The target was the mRNA-degrading endonuclease RelE, from a RelBE toxin-antitoxin system of Cohnella: MYSVRFSSKRVEKEVKCLEKKDRVIAEAVFEELMKEPRPAKYQYEQLLCNSVVKKLKAGRVRIFYMINENLKEIVVGRVCYRTSNTYQCEPSSWFRGVVA

The starting design was a 74-residue minibinder: MKTEAEINEEASRALLRIAKAKGPNAKAEARAVLRKAAREHREIGVTRPPGLQTDYMEDHLGLSDEEVRRLLNQ

Backbone model:
């Protein structure tokens, strides 16, 4: 069983800014990640510029997270609605302050 | 023999180049890239390939998320 935490309070605010129905979806994703860090039930997407950060699609919600296998920990670095911005390849700023 | 990471990276870079160039055959070229990635995944035993630039393909090339997923899972 993995623990789930946010990389910062920014992520907490991102979740709270979702519409209520989408916030329920995001919270269900977090619960599933505790059980299975690579869940089959959500559409998984590989990022171009970062092989460590994982992207999940749940409806119109996008969730970006890292897996710390040694600590059995999921760190959620971003929660947002879908976007087509090609600069999505800069995920390291979402995880600043996440240290070993 | 390519790793899964190499297959995914090469396909994603090709899709971005195609969408940026905006040539008259961009959709057909993108579909060919996705079919190749699907073949390459099958050759190394990958049964659930990840999405590759799916939001970008839908918004900039008009390839639906369903079509991209279908091509990758052939």
């Amino acid at each position: 069983m993995y623990s789930v935490r946010f990389s910062s309070k920014r992520v907490e605010k991102e979740v709270k800014c979702l519409e209520k129905k989408d916030r329920v979806i995001a919270e269900a994703v977090f619960e599933e990640l505790m059980k299975e860090p690579r869940p089959a039930k959500y559409q998984y997407e590989q990022l171009l510029c970062n092989s460590v950060v994982k992207k999940l699609k749940a409806g119109r919600v996008r969730i970006f997270y890292m897996i710390n296998e040694n600590l059995k920990e999921i760190v959620v670095g971003r929660v947002c609605y879908r976007t087509s911005n090609t600069y999505q390849c800069e995920p390291s700023s979402w995880f600043r302050g996440v240290v070993a | 023999m390519k790793t899964e990471a190499e297959i995914n990276e090469e396909a994603s870079r090709a899709l971005l180049r195609i969408a940026k160039a905006k040539g008259p055959n961009a959709k057909a070229e993108a579909r060919a890239v996705l079919r190749k990635a699907a073949r390459e995944h099958r050759e190394i035993g990958v049964t659930r390939p990840p999405g590759l630039q799916t939001d970008y393909m839908e918004d900039h090339l008009g390839l639906s998320d369903e079509e991209v997923r279908r091509l990758l899972n052939q």

The site combined an exposed strand (Q43 to Q46), the nearby hydrophobic L48, and a basic patch made of K55, K57, R62 and R82. A binder loop ran along the strand, while helix 1 rested on L48, helix 3 faced the basic patch, and helix 4 approached Q43. All structures here were modeled, so every binding effect is a prediction rather than a measurement. Each mutant was compared with its parent, the best design up to that point.

The double substitution D55E, E58H was a predicted loser for binding. In helix 3, D55 had formed salt bridges across the target's basic patch, and E58 had paired with target R82. The mutant had no reliable pose. Lengthening one acid and removing the other's charge may have spoiled the match.

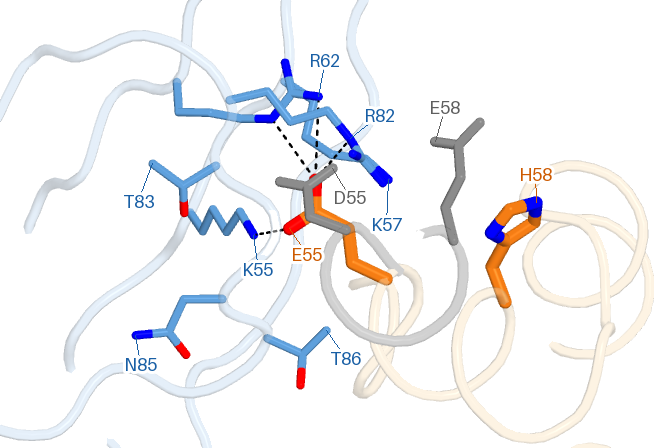
D55E and E58H near target K55, K57, R62 and R82, with old side chains gray, new ones orange and target residues blue. The close-ups each come from a single predicted structure, whose polar contacts are dashed; some don't hold up in repeat predictions, and the text doesn't count them.

Modeled binding by the R48K mutant trailed that of the parent. R48, in the binder's loop, had packed against target A40. Lysine kept the charge, yet the complex could not be modeled with confidence, hinting that arginine's shape mattered.

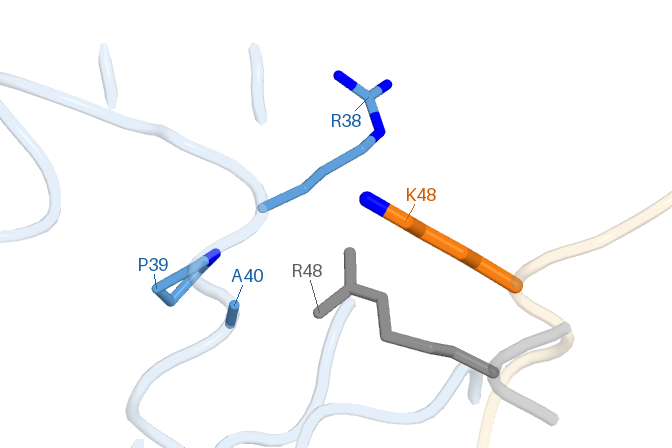
R48K beside target R38, P39 and A40.

When R69K was introduced into helix 4, predicted binding weakened. R69 had only grazed target Q43, so the contacts did not explain why the mutant's placement became uncertain.

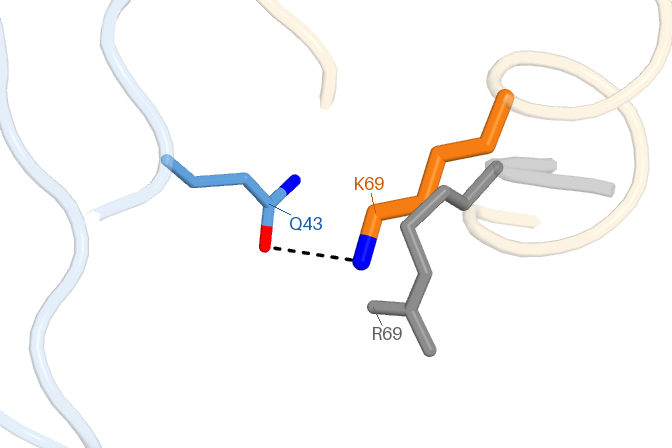
R69K beside target Q43.

By the model's reckoning, the R48G, T54S mutant was a weaker binder than the parent, and it lacked a dependable pose. Glycine removed the side chain that lay on target A40. T54, at the start of helix 3, had hydrogen-bonded to target E45 and K57 and packed on E45; serine kept the hydroxyl but lacked the methyl group. Either loss could have contributed.

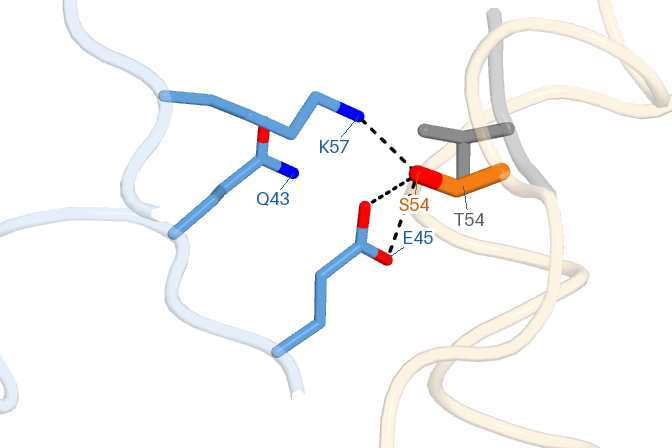
T54S near target Q43, E45 and K57.

The model suggested that L52N left affinity far lower than before. This loop leucine had made only glancing contact with target E45 and Q46, which did little to explain the loss of a credible pose. Its bulk may have supported the loop itself.

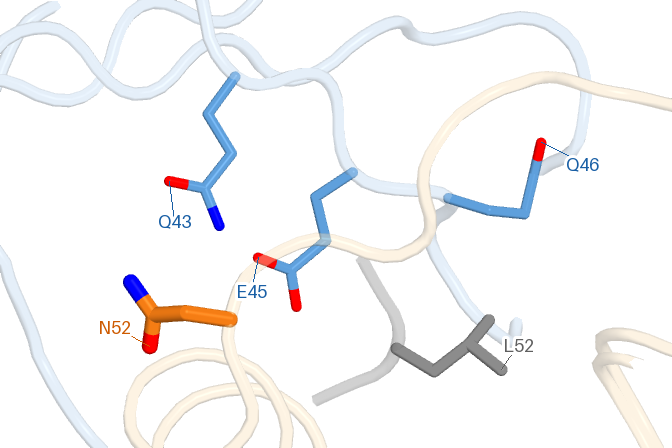
L52N, overlaid on the parent's pose, near target Q43, E45 and Q46.

Together, L52Y and D55E were predicted to be neutral for binding. Y52 packed on target Q46 and L48. E55 kept salt bridges to target K55, R62 and R82 but merely packed against K57. Binder N8 and S12 gained hydrogen bonds to target Q46, and binder Y56 met target Y87. Gains and losses may have canceled, and the parent was retained.

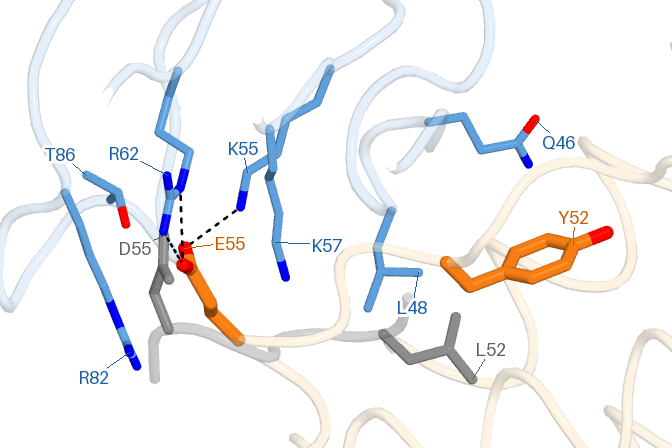
L52Y and D55E with target Q46, L48, K55, K57, R62 and R82.

Computed binding by the D55A mutant fell far behind the parent's, with no convincing pose. Alanine removed the carboxylate that had engaged target K55, K57, R62 and R82. Such a cluster of positive charges probably needed an acidic partner.

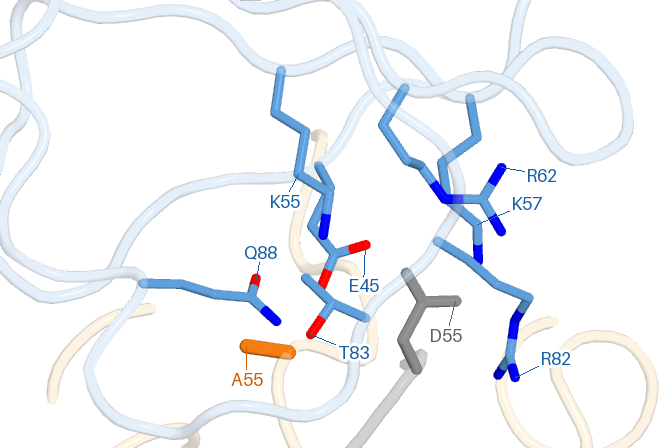
D55A, overlaid on the parent's pose, facing target K55, K57, R62 and R82.

When Q53K and H60S were introduced, predicted binding weakened greatly and the pose became unreliable. The backbone of loop residue Q53 had hydrogen-bonded to target E45, while H60 in helix 3 had scarcely reached target S84. A lysine near the basic patch may have been repelled, although the two effects were not separated.

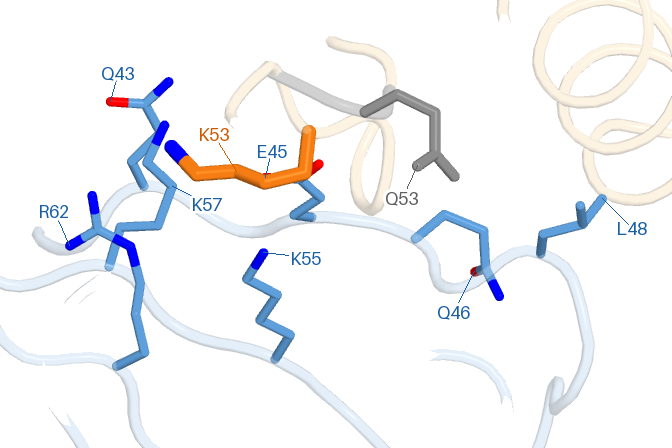
Q53K, overlaid on the parent's pose, near target E45, Q46, K55 and K57.

According to the model, the D65S mutant was a stronger binder than the parent. In helix 4, D65 had made a hydrogen bond to target Q43 and a salt bridge to K57. S65 hydrogen-bonded to K57 instead, and binder R48 left target A40. These contacts did not account for the gain, though a neutral hydroxyl may have cost less to strip of water. D65S was carried forward in the new parent.

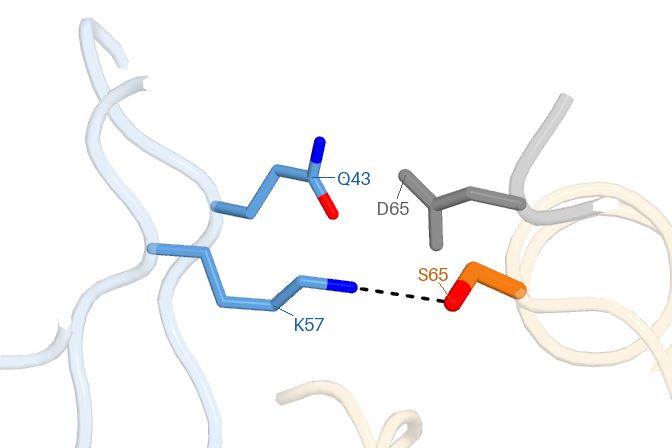
D65S beside target Q43 and K57.

The model put affinity far lower after L52R and E58Q, and found no trustworthy pose. In this parent, L52 packed on target Q46 and E58 paired with target R82. The substitutions added a positive charge and removed a negative one, plausibly a poor match for a basic site.

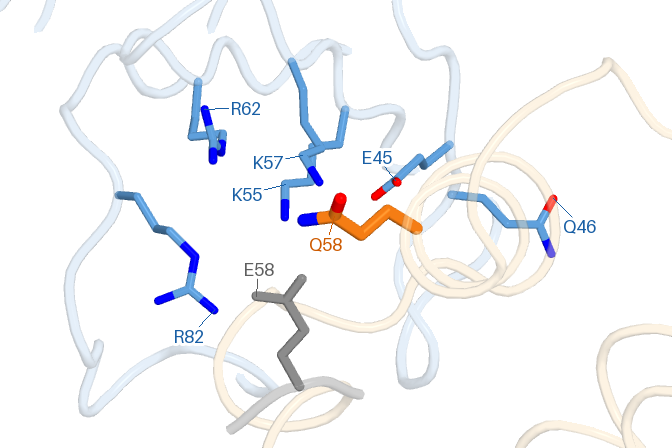
E58Q, overlaid on the parent's pose, with target K55, K57, R62 and R82.

E58G was a heavy loser in predicted binding. It removed the salt bridge to target R82, and the mutant could not be placed reliably. Glycine also favors helices poorly, so both charge and the stability of helix 3 may have suffered.

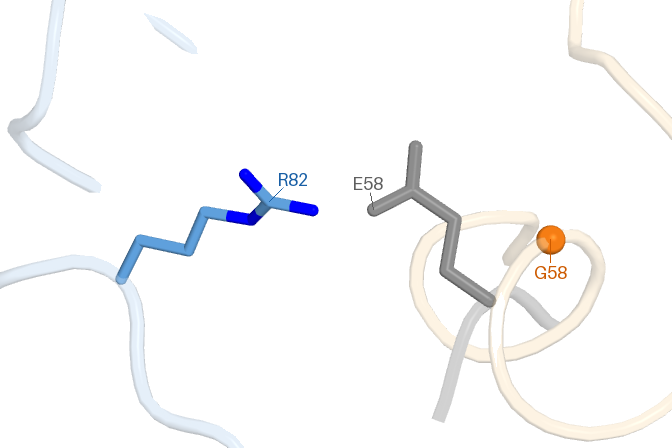
E58G beside target R82.

Modeled binding by the L16G, L52Q mutant lagged far behind the parent's. L16 in helix 1 had packed on target L48 and C49, and L52 on target Q46. With one leucine side chain deleted and the other made polar, no clear pose emerged, perhaps for lack of hydrophobic packing.

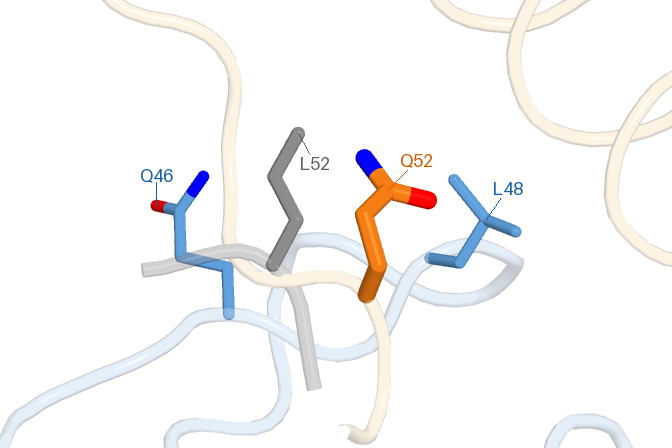
L52Q near target Q46 and L48.

With P50H and R69Y introduced, predicted binding weakened. H50 packed on target Y44, E45 and Q46, as proline had. Where R69 had no lasting contact, Y69 packed on target Q43 and hydrogen-bonded to the Y44 backbone. Binder R48 gained a hydrogen bond to the target R38 backbone, but binder L16 lost target C49. Giving up proline's rigidity in the loop may have outweighed the new contacts.

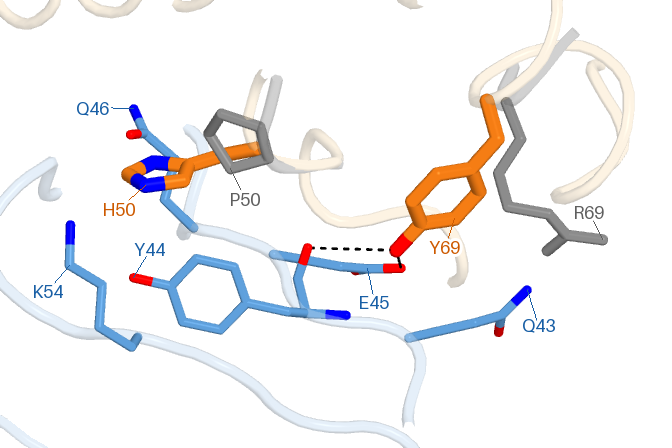
P50H and R69Y along target Q43, Y44, E45 and Q46.

By the model's estimate, the P50M, T54H mutant bound far more weakly than the parent, without a settled pose. Methionine replaced the rigid ring lying along the target strand, and histidine replaced the small hydroxyl-bearing residue linking target E45 and K57. Loop flexibility, crowding or both could have been responsible.

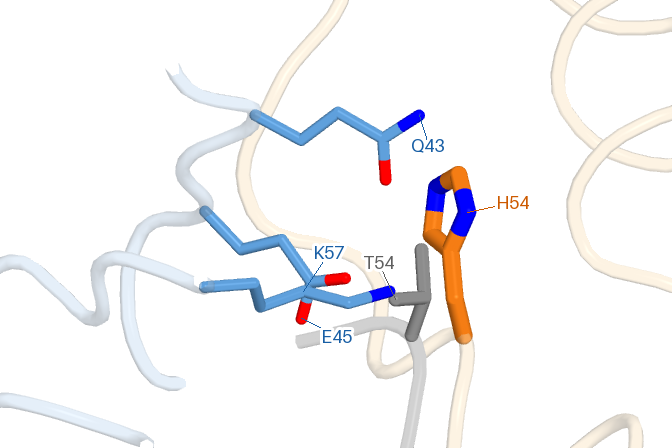
T54H near target Q43, E45 and K57.

The model indicated that L16I lowered affinity. Isoleucine packed on target L48 and C49 just as leucine had, so the contacts offered no explanation. Its branch next to the backbone may have suited helix 1 less well.

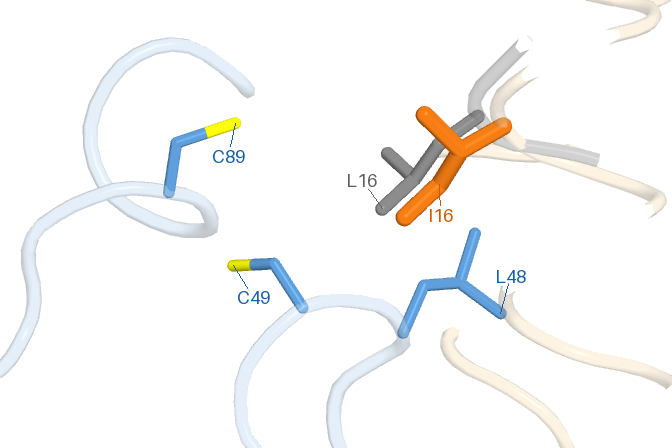
L16I against target L48, C49 and C89.

The combination L16F, D55R was predicted to cost a great deal of binding, and its pose was uncertain. Phenylalanine put a larger group where leucine had met target L48 and C49. Arginine reversed the charge facing the basic patch, a likely source of repulsion given the D55A result.

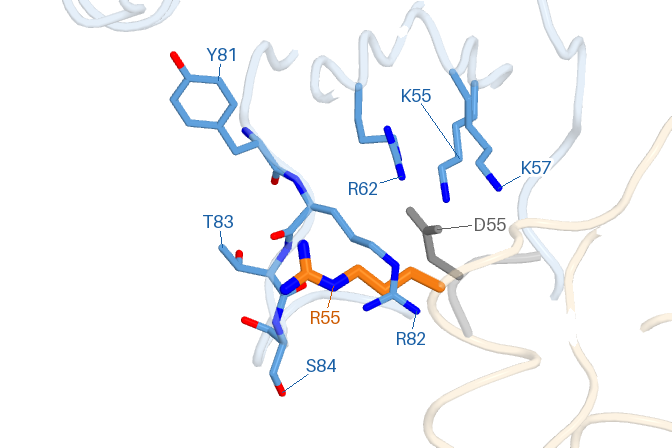
D55R, overlaid on the parent's pose, facing target K55, K57, R62 and R82.

Predicted binding by the Q53D, R69Y mutant far surpassed the parent's. Like Q53, D53 packed on target L47 and made a backbone hydrogen bond with Q46. It gave up hydrogen bonds to target E45 and L48, but gained a salt bridge to K55, a hydrogen bond to Y87 and packing on L48, despite sitting near the like-charged E45. Y69, replacing an arginine with no steady partner, packed on target Q43 and E45 and hydrogen-bonded to E45. Binder S65 now hydrogen-bonded to target Q43. Neither substitution was tested alone, and both were carried forward.

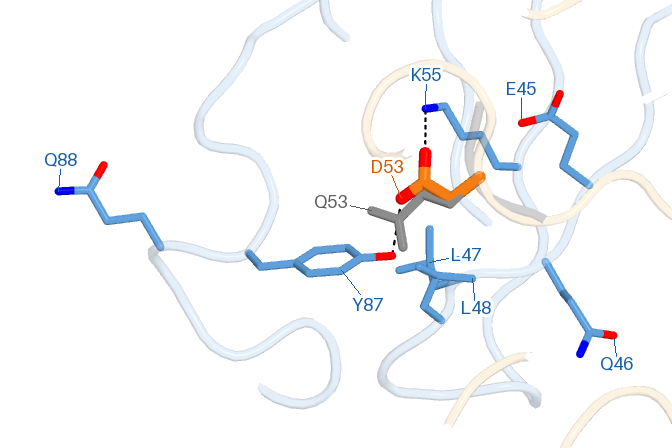
Q53D among target E45, Q46, L47, L48, K55 and Y87.

When L16I and Y69K were introduced into this new parent, modeled binding weakened. I16 kept leucine's contacts, while K69 still packed on target Q43 but lost E45. Binder P50 also lost target E45, and binder D53 traded packing on target L48 for K55, as binder L52 reached L48. Because L16I had already been unfavorable alone, the tyrosine's contribution remained uncertain.

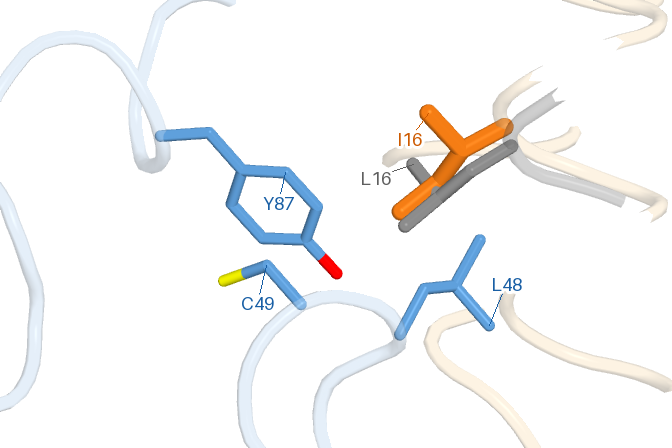
L16I near target L48, C49 and Y87.

In the model's assessment, the T54R, Y56F mutant was a far weaker binder than the parent. F56 kept tyrosine's packing on target L48 and Y87. R54 formed a salt bridge with target E45, but its charge lay close to K57, to which threonine had hydrogen-bonded. Binder P50 lost target Y44 and E45, and binder G51 lost its backbone hydrogen bond to Y44. The bulky arginine may have pried the loop from the strand, though it was not tested alone.

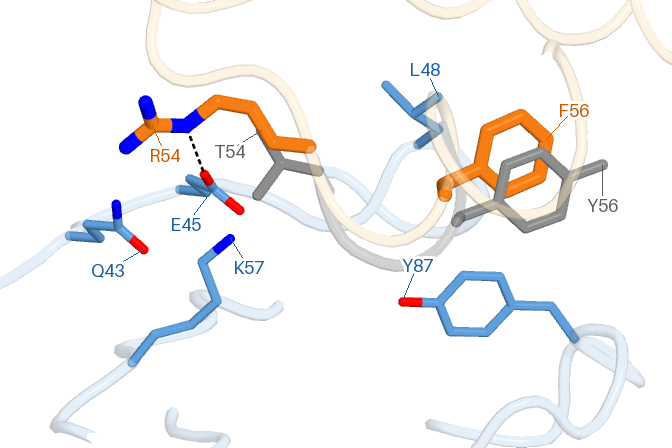
T54R and Y56F with target Q43, E45, L48, K57 and Y87.

The best design overall carried Q53D, D65S and R69Y, had a confidently modeled interface, and was predicted to bind far better than the start: MKTEAEINEEASRALLRIAKAKGPNAKAEARAVLRKAAREHREIGVTRPPGLDTDYMEDHLGLSSEEVYRLLNQ

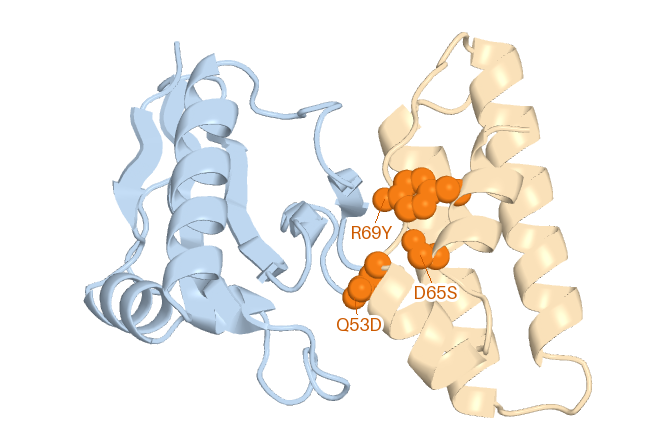
The final complex, with the target pale blue, the binder pale orange and the substituted side chains as orange spheres.

The predictions favored a binder that met the target's basic patch with acids: D55 at its center, E58 and D59 at target R82, and D53, introduced alongside Y69, at target K55. Acid was not preferred everywhere, since serine outperformed aspartate at binder position 65. Along the target strand, the favored arrangement was a rigid P50, backbone hydrogen bonds from G51 and D53, a small T54 between target E45 and K57, and Y69 lying on target Q43 and E45. Binder L15, L16 and Y56 covered target L48, with leucine preferred at 16, while arginine was preferred at binder position 48. Binder position 52 appeared to need a large, mostly nonpolar side chain. The predictions argued against removing the charge at binder positions 55 or 58 and, less certainly because these came in double mutants, against replacing P50, enlarging T54 or placing positive charge anywhere from 52 to 55.